# Design review: an antibody Fv against a phage tail assembly protein

The target was a phage tail assembly protein from Xylella fastidiosa.

Target sequence: MTGPTTDTPYLREAEGGVRITFASPVSINGTTVNELWMREPTAGDMKRSFALPGNEGERELRIFSNLLEVAPEALETFSLRNYKRLQEAFLIFIE

Starting heavy (HC) and light (LC) chains, each numbered sequentially: VH: QVQLVQSGAEVKKPGASVKVSCKAFGYTDTVYFIHWVRQAPGQGLEWVGWIFNLFNKARYAQKFQGRVTMTRDTSISTAYMELSRLRSDDTAVYYCARRAVLSDEYDLSWGQGTMVTVSS VL: DIQMTQSPSSVSASVGDRVTIACQASQYISNKVNWYQQRPGKAPQLLIYKATNLQSGVPSRFSGSGSGTDFTLTINSLQPEDFATYYCQQYSVYGSTFGGGTKLEIK

Structure prediction before any mutation:
């Protein structure tokens, strides 16, 4: 089974990553988009994120920034509903 | 080698709350789940929920929704499960289990269990 | 949400027997099944993960099979130390469920 589950229809595994459909459009560098693609994290991605100083929230944003190739500042503007979808997408890879 | 040590046995009255701790030793990786699983005397295993350490995000079995809270304190490598509005059928051994996800092998460690007894 | 129906609830067997234990998921779960052995008074011990993979240190007489909804744990030459209770578990980031357990007793 490679499609979304009934619990998360907005997540679809594709091209070695996860495509995330947002509940409302997000702004990336002035461009409005309805979805993003998150690549699968490597162990190196995780280790590098913890090598830098910062609190847990800052590390989380850096992880998502790297996997989505989106500036952390843009991610900070996401609605909580859209941000939760990033967390759920990440969890697909680790379980 | 990760060792999980849980807090000691608890005796509670109906209506009270209990908070069980699960402290990890010998570990530096932060990408893991802590699962909580309980077992009533003579009964099977029952999943209560998990907390994902990295995001401080938890998910609970529907049966416990509204009565259970899972938290963690990364500065002391400790996870907690709090169960409120206790009743006699909450009497069980409560286990924590750590699922580390960055290992090549399936990395799962169990705590020793914490007996929680709810009686009048 | 996802139910795991485990059968039988108990089985009596002799040393040397081949024993099979079944679990059926209420929906397709791919290979997301673990099998555990539990001795009285102790935490469960993982035997099989991802339906078919033998955990390090577990004897090769244990094997797992199945995919989708139907899963089986097999013990190919029962030993005295194998008399215990066995559980299947489905797992996902959305939640987890154990089967009801199978108590394996000496005949």
């Amino acid at each position: 089974m490679t499609g979304p589950t009934t619990d998360t229809p907005y997540l679809r595994e594709a091209e070695g990553g996860v495509r995330i459909t947002f509940a409302s459009p997000v702004s990336i560098n002035g461009t409005t988009v309805n979805e993003l693609w998150m690549r699968e994290p490597t162990a190196g991605d995780m280790k590098r994120s913890f090598a830098l100083p910062g609190n847990e929230g800052e590390r989380e944003l850096r992880i998502f920034s790297n996997l989505l190739e989106v500036a952390p500042e843009a991610l900070e503007t996401f609605s909580l509903r859209n941000y939760k979808r990033l967390q759920e997408a990440f969890l697909i890879f680790i379980e | 080698q990760v060792q999980l040590v849980q807090s000691g046995a608890e005796v509670k009255k109906p209506g009270a709350s209990v908070k069980v701790s699960c402290k990890a030793f010998g570990y530096t990786d932060t990408v893991y789940f802590i699962h909580w699983v309980r077992q009533a005397p003579g009964q099977g295993l029952e999943w209560v929920g998990w907390i994902f350490n990295l995001f401080n995000k938890a998910r609970y079995a529907q049966k416990f929704q509204g009565r259970v809270t899972m938290t963690r304190d990364t500065s002391i490598s400790t996870a907690y499960m709090e169960l409120s509005r206790l009743r006699s059928d909450d009497t069980a051994v409560y286990y924590c289990a750590r699922r580390a996800v960055l290992s090549d092998e399936y990395d799962l460690s169990w705590g020793q269990g914490t007996m929680v007894t709810v009686s009048s | 949400d996802i139910q795991m129906t485990q059968s039988p609830s108990s089985v009596s067997a002799s040393v040397g027997d081949r024993v099979t234990i079944a679990c059926q998921a209420s929906q397709y779960i791919s290979n997301k099944v673990n099998w555990y052995q539990q001795r009285p008074g102790k935490a469960p011990q993982l035997l099989i993960y991802k339906a078919t993979n033998l955990q390090s240190g577990v004897p090769s007489r244990f094997s797992g099979s199945g995919s989708g909804t139907d899963f089986t744990l097999t013990i190919n030459s029962l030993q005295p130390e194998d008399f215990a209770t066995y559980y299947c578990q489905q797992y996902s980031v959305y939640g987890s469920t154990f089967g009801g357990g199978t108590k394996l007793e000496i005949k």

All structures and shifts in binding described here were computed, not measured.

## 1. HC F55K and HC L102V

HC F55K replaced a CDR-H2 ring that lay against target E60, F64 and F90, and HC L102V shortened a CDR-H3 residue touching target M46. The prediction placed this variant far below the running best, the starting design. No reliable pose emerged. Putting a charge in a largely hydrophobic patch was a plausible cause, though the shorter valine may also have contributed.

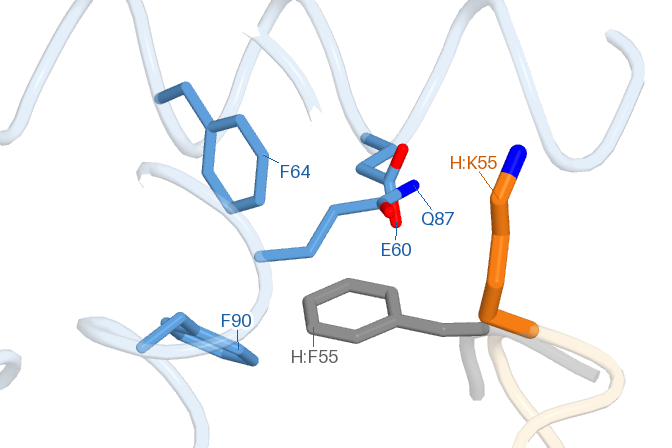
HC F55K, with the old side chain in gray, the new in orange, and target E60, F64, Q87 and F90 in blue. These views use one predicted model apiece and draw its polar contacts as dashes; the description keeps to bonds found in a majority of the models.

## 2. HC L102Y and LC Y28Q

HC L102Y enlarged the residue on target M46, while LC Y28Q altered a CDR-L1 position with no lasting contact. The model expected binding to hold. The new tyrosine kept target M46 and reached P41 and I94, while LC Y94 left target D7. The wider reach brought no net benefit in this pairing.

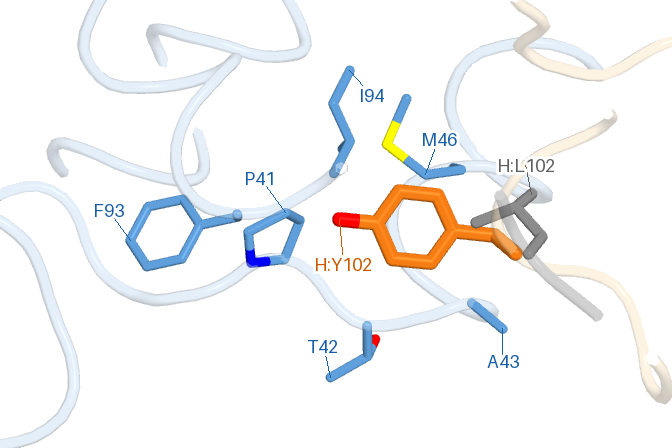
HC L102Y with target P41, M46, F93 and I94.

## 3. HC Y106I

HC Y106I changed a CDR-H3 residue that had no stable hold on the target. Computed binding was flat against the running best. Isoleucine made no lasting contact either, suggesting that the ring was dispensable.

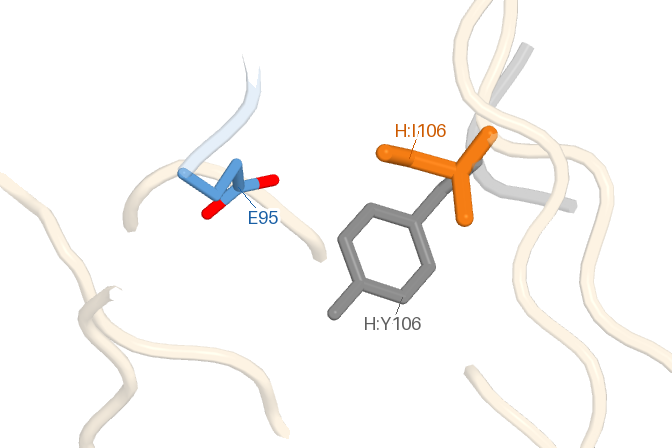
HC Y106I with target E95.

## 4. LC N31D

LC N31D put a negative charge on a CDR-L1 position outside the interface. In the model, the Fv appeared no better or worse at binding. The aspartate stayed clear of the target, probably too distant to matter, although HC T74 settled more closely against target E56.

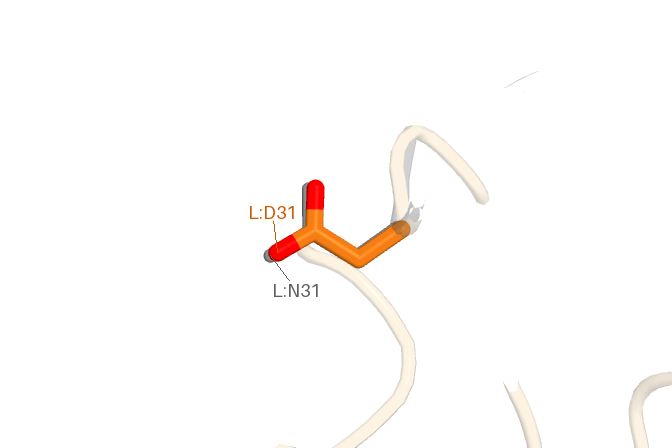
LC N31D, with the old binder laid onto the new pose and no target residue near enough to draw.

## 5. LC V33L

LC V33L lengthened another CDR-L1 side chain that did not engage the target. Binding was expected to stay level with the running best. Leucine also remained off the interface, and LC Y94 traded target D7 for T5, apparently at no cost.

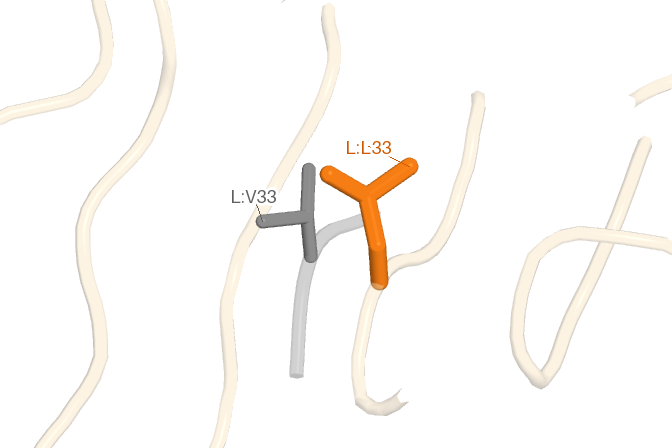
LC V33L, with no target residue close enough to show.

## 6. HC R59N and LC V93Q

HC R59N removed a CDR-H2 charge that grazed target E88, and LC V93Q replaced a CDR-L3 valine at the edge of target L91 and E95. This variant was predicted to bind about as strongly as the running best. The asparagine held no contact, the glutamine rested on target E95, and LC Y94 lost target D7. Small gains and losses may have cancelled.

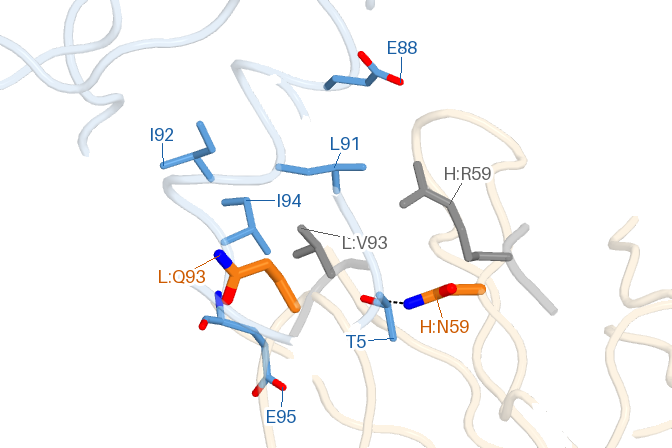
LC V93Q and HC R59N with target E88, L91 and E95.

## 7. HC F52V and LC Y94V

HC F52V shrank a CDR-H2 residue seated on target F90, L91 and I94, and LC Y94V shrank a CDR-L3 residue on target D7 and T8. The prediction put the pair level with the running best. HC V52 kept only target L91, and LC V94 only target D7. Neighbours may have compensated: HC F55 reached target L91, and HC R99 formed a hydrogen bond to the target E95 backbone.

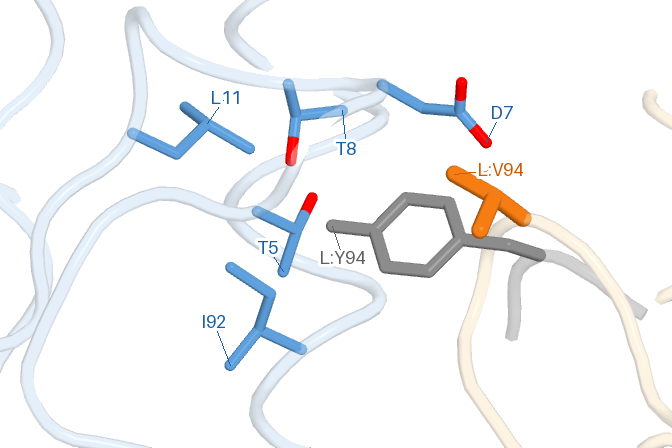
LC Y94V with target T5, D7, T8, L11 and I92.

## 8. HC F52I and LC V93I

HC F52I replaced the same ring on target F90, L91 and I94, while LC V93I extended the valine brushing target L91 and E95. The model expected little change in binding. HC I52 only skimmed target L91 and I94, but LC I93 met target L91 and E95, and HC F55 gained target L91. Hydrophobic coverage seemed to have been redistributed.

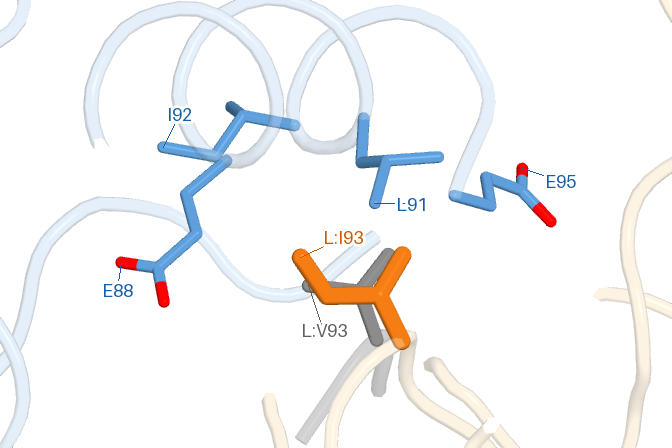
LC V93I with target E88, L91, I92 and E95.

## 9. LC S92D

LC S92D introduced an acid where a CDR-L3 serine lightly touched target E95. The computed outcome was neutral for binding. The aspartate made no persistent contact, perhaps because like charges repel, and the serine's touch had apparently been worth little.

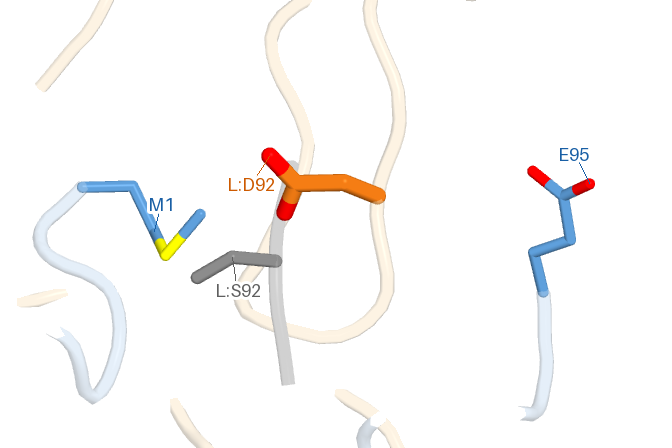
LC S92D with target M1 and E95.

## 10. HC R99T and HC Y106R

In CDR-H3, HC R99T removed an arginine that grazed target E95, and HC Y106R added one at a position without stable contact. The modelled Fv appeared worse at binding. With no dependable pose, the cause was uncertain. The positive charge may have been useful specifically at HC 99, near the target's acidic C-terminus, or disruptive at HC 106.

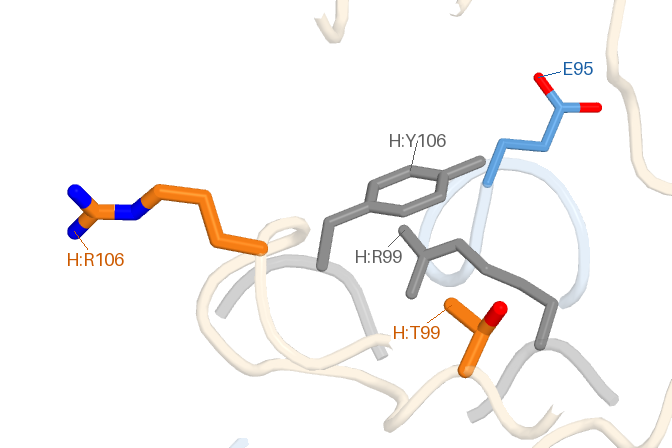
HC R99T and HC Y106R with target E95.

## 11. HC T30G and HC L102F

HC T30G removed a CDR-H1 side chain resting on target F50, and HC L102F made the residue on target M46 aromatic. Binding was expected to increase, and this variant became the running best.

The glycine scarcely reached target F50, but the phenylalanine spanned target P41, M46, F90 and I94. LC Y94 also moved from target D7 to P4. Fuller packing of the hydrophobic patch was the likeliest reason. Tyrosine had not engaged target F90 in variant 2, possibly because of its polar hydroxyl, but neither ring was tested alone, and the glycine may have helped.

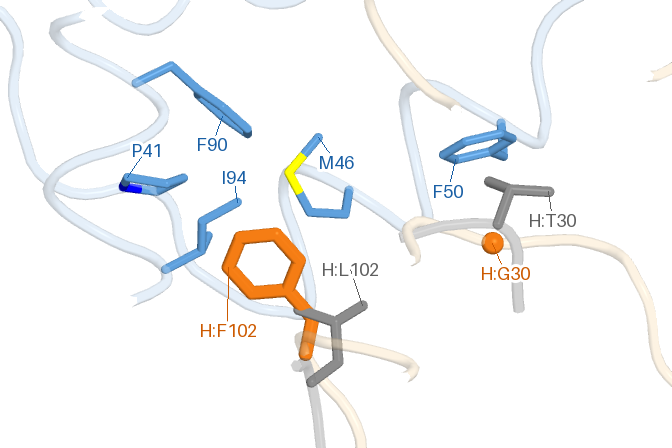
HC L102F and HC T30G with target P41, M46, F50, F90 and I94.

## 12. HC F33L and LC Y94L

HC F33L replaced a CDR-H1 ring on target I94, and LC Y94L replaced the tyrosine now on target P4. This variant was predicted to bind less strongly than the running best. HC L33 kept target I94, while LC L94 turned to target D7. HC V31, W50 and L54 gained target M46, L91 and R59, respectively, so the contacts did not readily explain the decline.

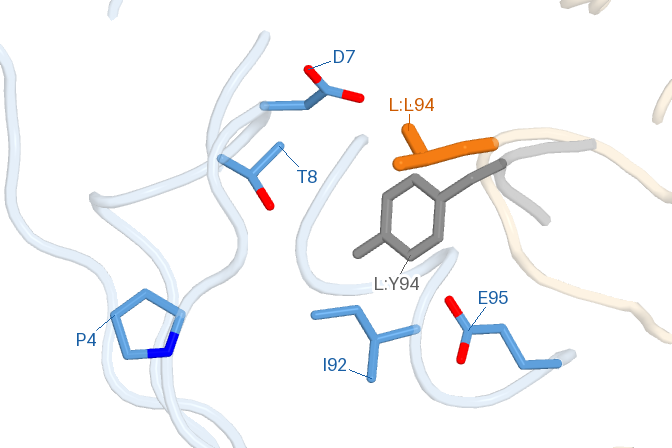
LC Y94L with target P4, D7, T8, I92 and E95.

## 13. HC R99S and LC Y94L

HC R99S removed an arginine now hydrogen-bonded to the target I94 backbone, and LC Y94L again replaced the tyrosine on target P4. The prediction ranked the pair below the running best. Neither new residue held the target, although HC V31 gained target M46. Serine was probably too short to make the backbone bond, but either change could have caused the drop.

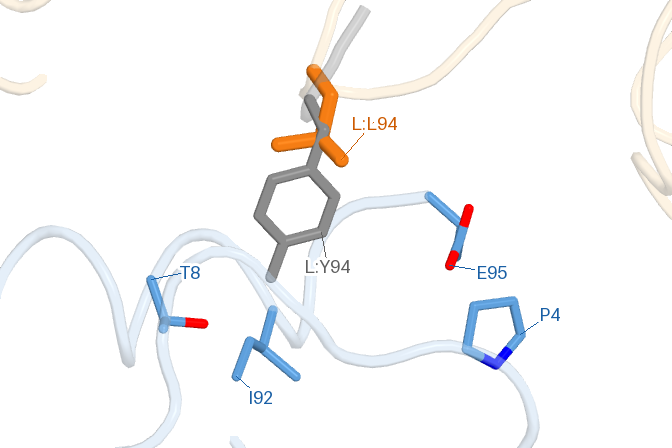
LC Y94L with target P4, T8, I92 and E95.

## 14. HC S103T

HC S103T added a methyl group to a CDR-H3 residue with no regular target contact. The model expected binding to rise, and the change joined the running best. Threonine did not engage the target either, so contacts offered no explanation. Its branched side chain may have steadied the loop carrying HC F102.

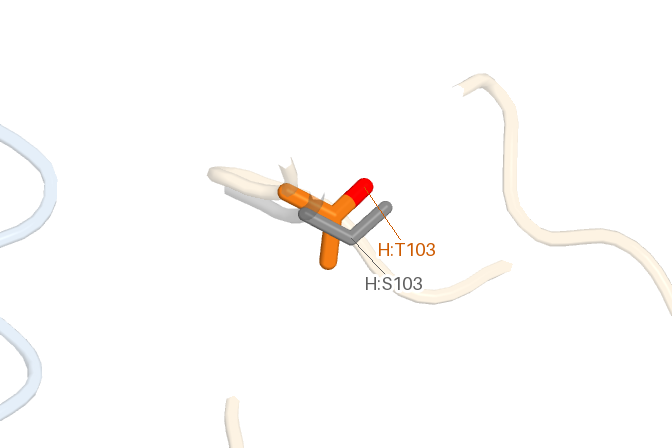
HC S103T, with no target residue near enough to draw.

## 15. HC D104E and LC Y94L

HC D104E lengthened a CDR-H3 acid lying off the interface, and LC Y94L replaced a tyrosine that now just brushed target T8, E88 and I92. Against the running best, the computed effect on binding was negative. The glutamate stayed unengaged, the leucine met target D7, and HC K57 lost its salt bridge to target E88. LC Y94L was the common suspect in variants 12, 13 and 15, although it was never isolated and valine had been tolerated there in variant 7.

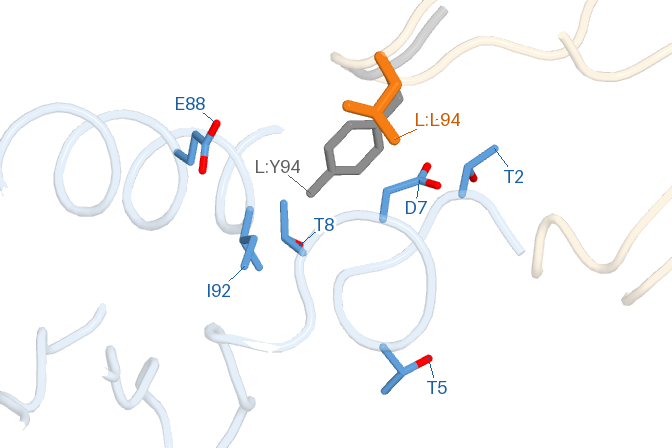
LC Y94L with target D7, T8, E88 and I92.

## 16. HC F33L and HC F52L

HC F33L replaced the ring on target I94, and HC F52L the ring on target F90, L91 and I94. In the model, the pair left the Fv better at binding, and it became the running best.

HC L33 retained target I94, while HC L52 only grazed target L91 and I94. Around them, HC D29 gained target F50, HC V31 gained target F90, and HC L54 gained target E60. The smaller side chains may have let both loops settle closer. HC F33L had also been in variant 12, so it could not be credited alone.

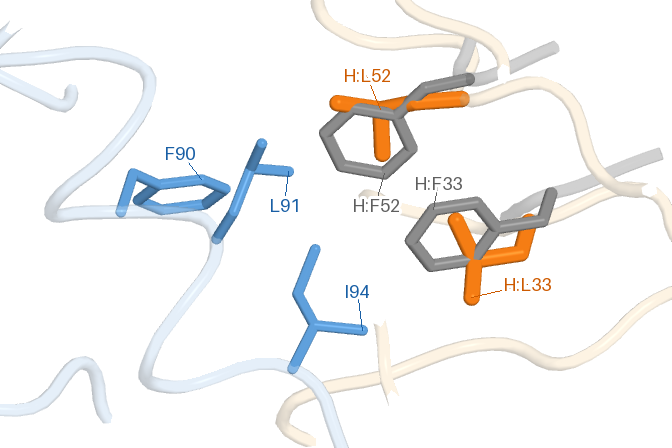
HC F52L and HC F33L with target F90, L91 and I94.

## 17. LC V93I

LC V93I enlarged a valine that now lightly touched target L91 and I94. Binding was expected to decrease sharply relative to the running best. Isoleucine pressed against both residues, but the pose shifted: HC D29 lost target F50, and HC L54 lost target E60 and I63. The same change had been tolerated alongside HC F52I in variant 8, suggesting that the remodelled interface had less room for added bulk.

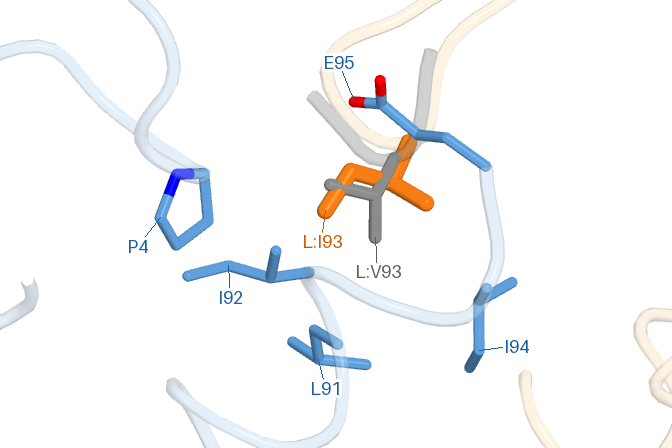
LC V93I with target P4, L91, I92, I94 and E95.

## The resulting design and what the target wants

Variant 16 was the best overall, carrying HC T30G, F33L, F52L, L102F and S103T with an unchanged LC. It was predicted to bind far better than the start, in a confidently modelled pose.

Final sequences: VH: QVQLVQSGAEVKKPGASVKVSCKAFGYTDGVYLIHWVRQAPGQGLEWVGWILNLFNKARYAQKFQGRVTMTRDTSISTAYMELSRLRSDDTAVYYCARRAVFTDEYDLSWGQGTMVTVSS VL: DIQMTQSPSSVSASVGDRVTIACQASQYISNKVNWYQQRPGKAPQLLIYKATNLQSGVPSRFSGSGSGTDFTLTINSLQPEDFATYYCQQYSVYGSTFGGGTKLEIK

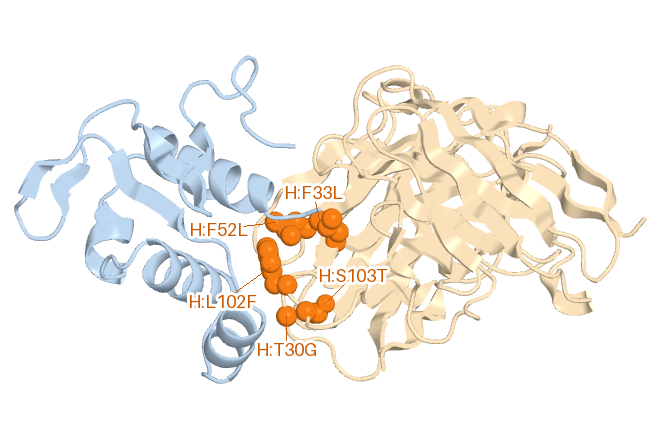
The final complex, with the target in pale blue, the binder in pale orange and side chains that differ from the start as orange spheres.

The predictions favored a hydrophobic HC surface against the target's helices. Phenylalanine suited HC 102, against target P41, M46, F90, F93 and I94, and HC 55, against target E60, F64, Q87, F90 and L91. Smaller nonpolar residues suited HC 31 and 54, as did paired leucines at HC 33 and 52. Threonine was preferred to serine at HC 103 despite making no contact.

Polar partners met the target's surrounding acids. HC K57 and R59 formed salt bridges with target E88, though HC R59 had seemed dispensable earlier. Framework HC R72 and T74 engaged target E56. At target E95, LC K50 made a salt bridge, while HC R99 and LC Y91 hydrogen-bonded to the backbone.

The predictions argued against enlarging LC V93 in the final design. They also counselled against lysine at HC 55, losing arginine at HC 99 and leucine at LC 94, although these cautions rested on paired changes.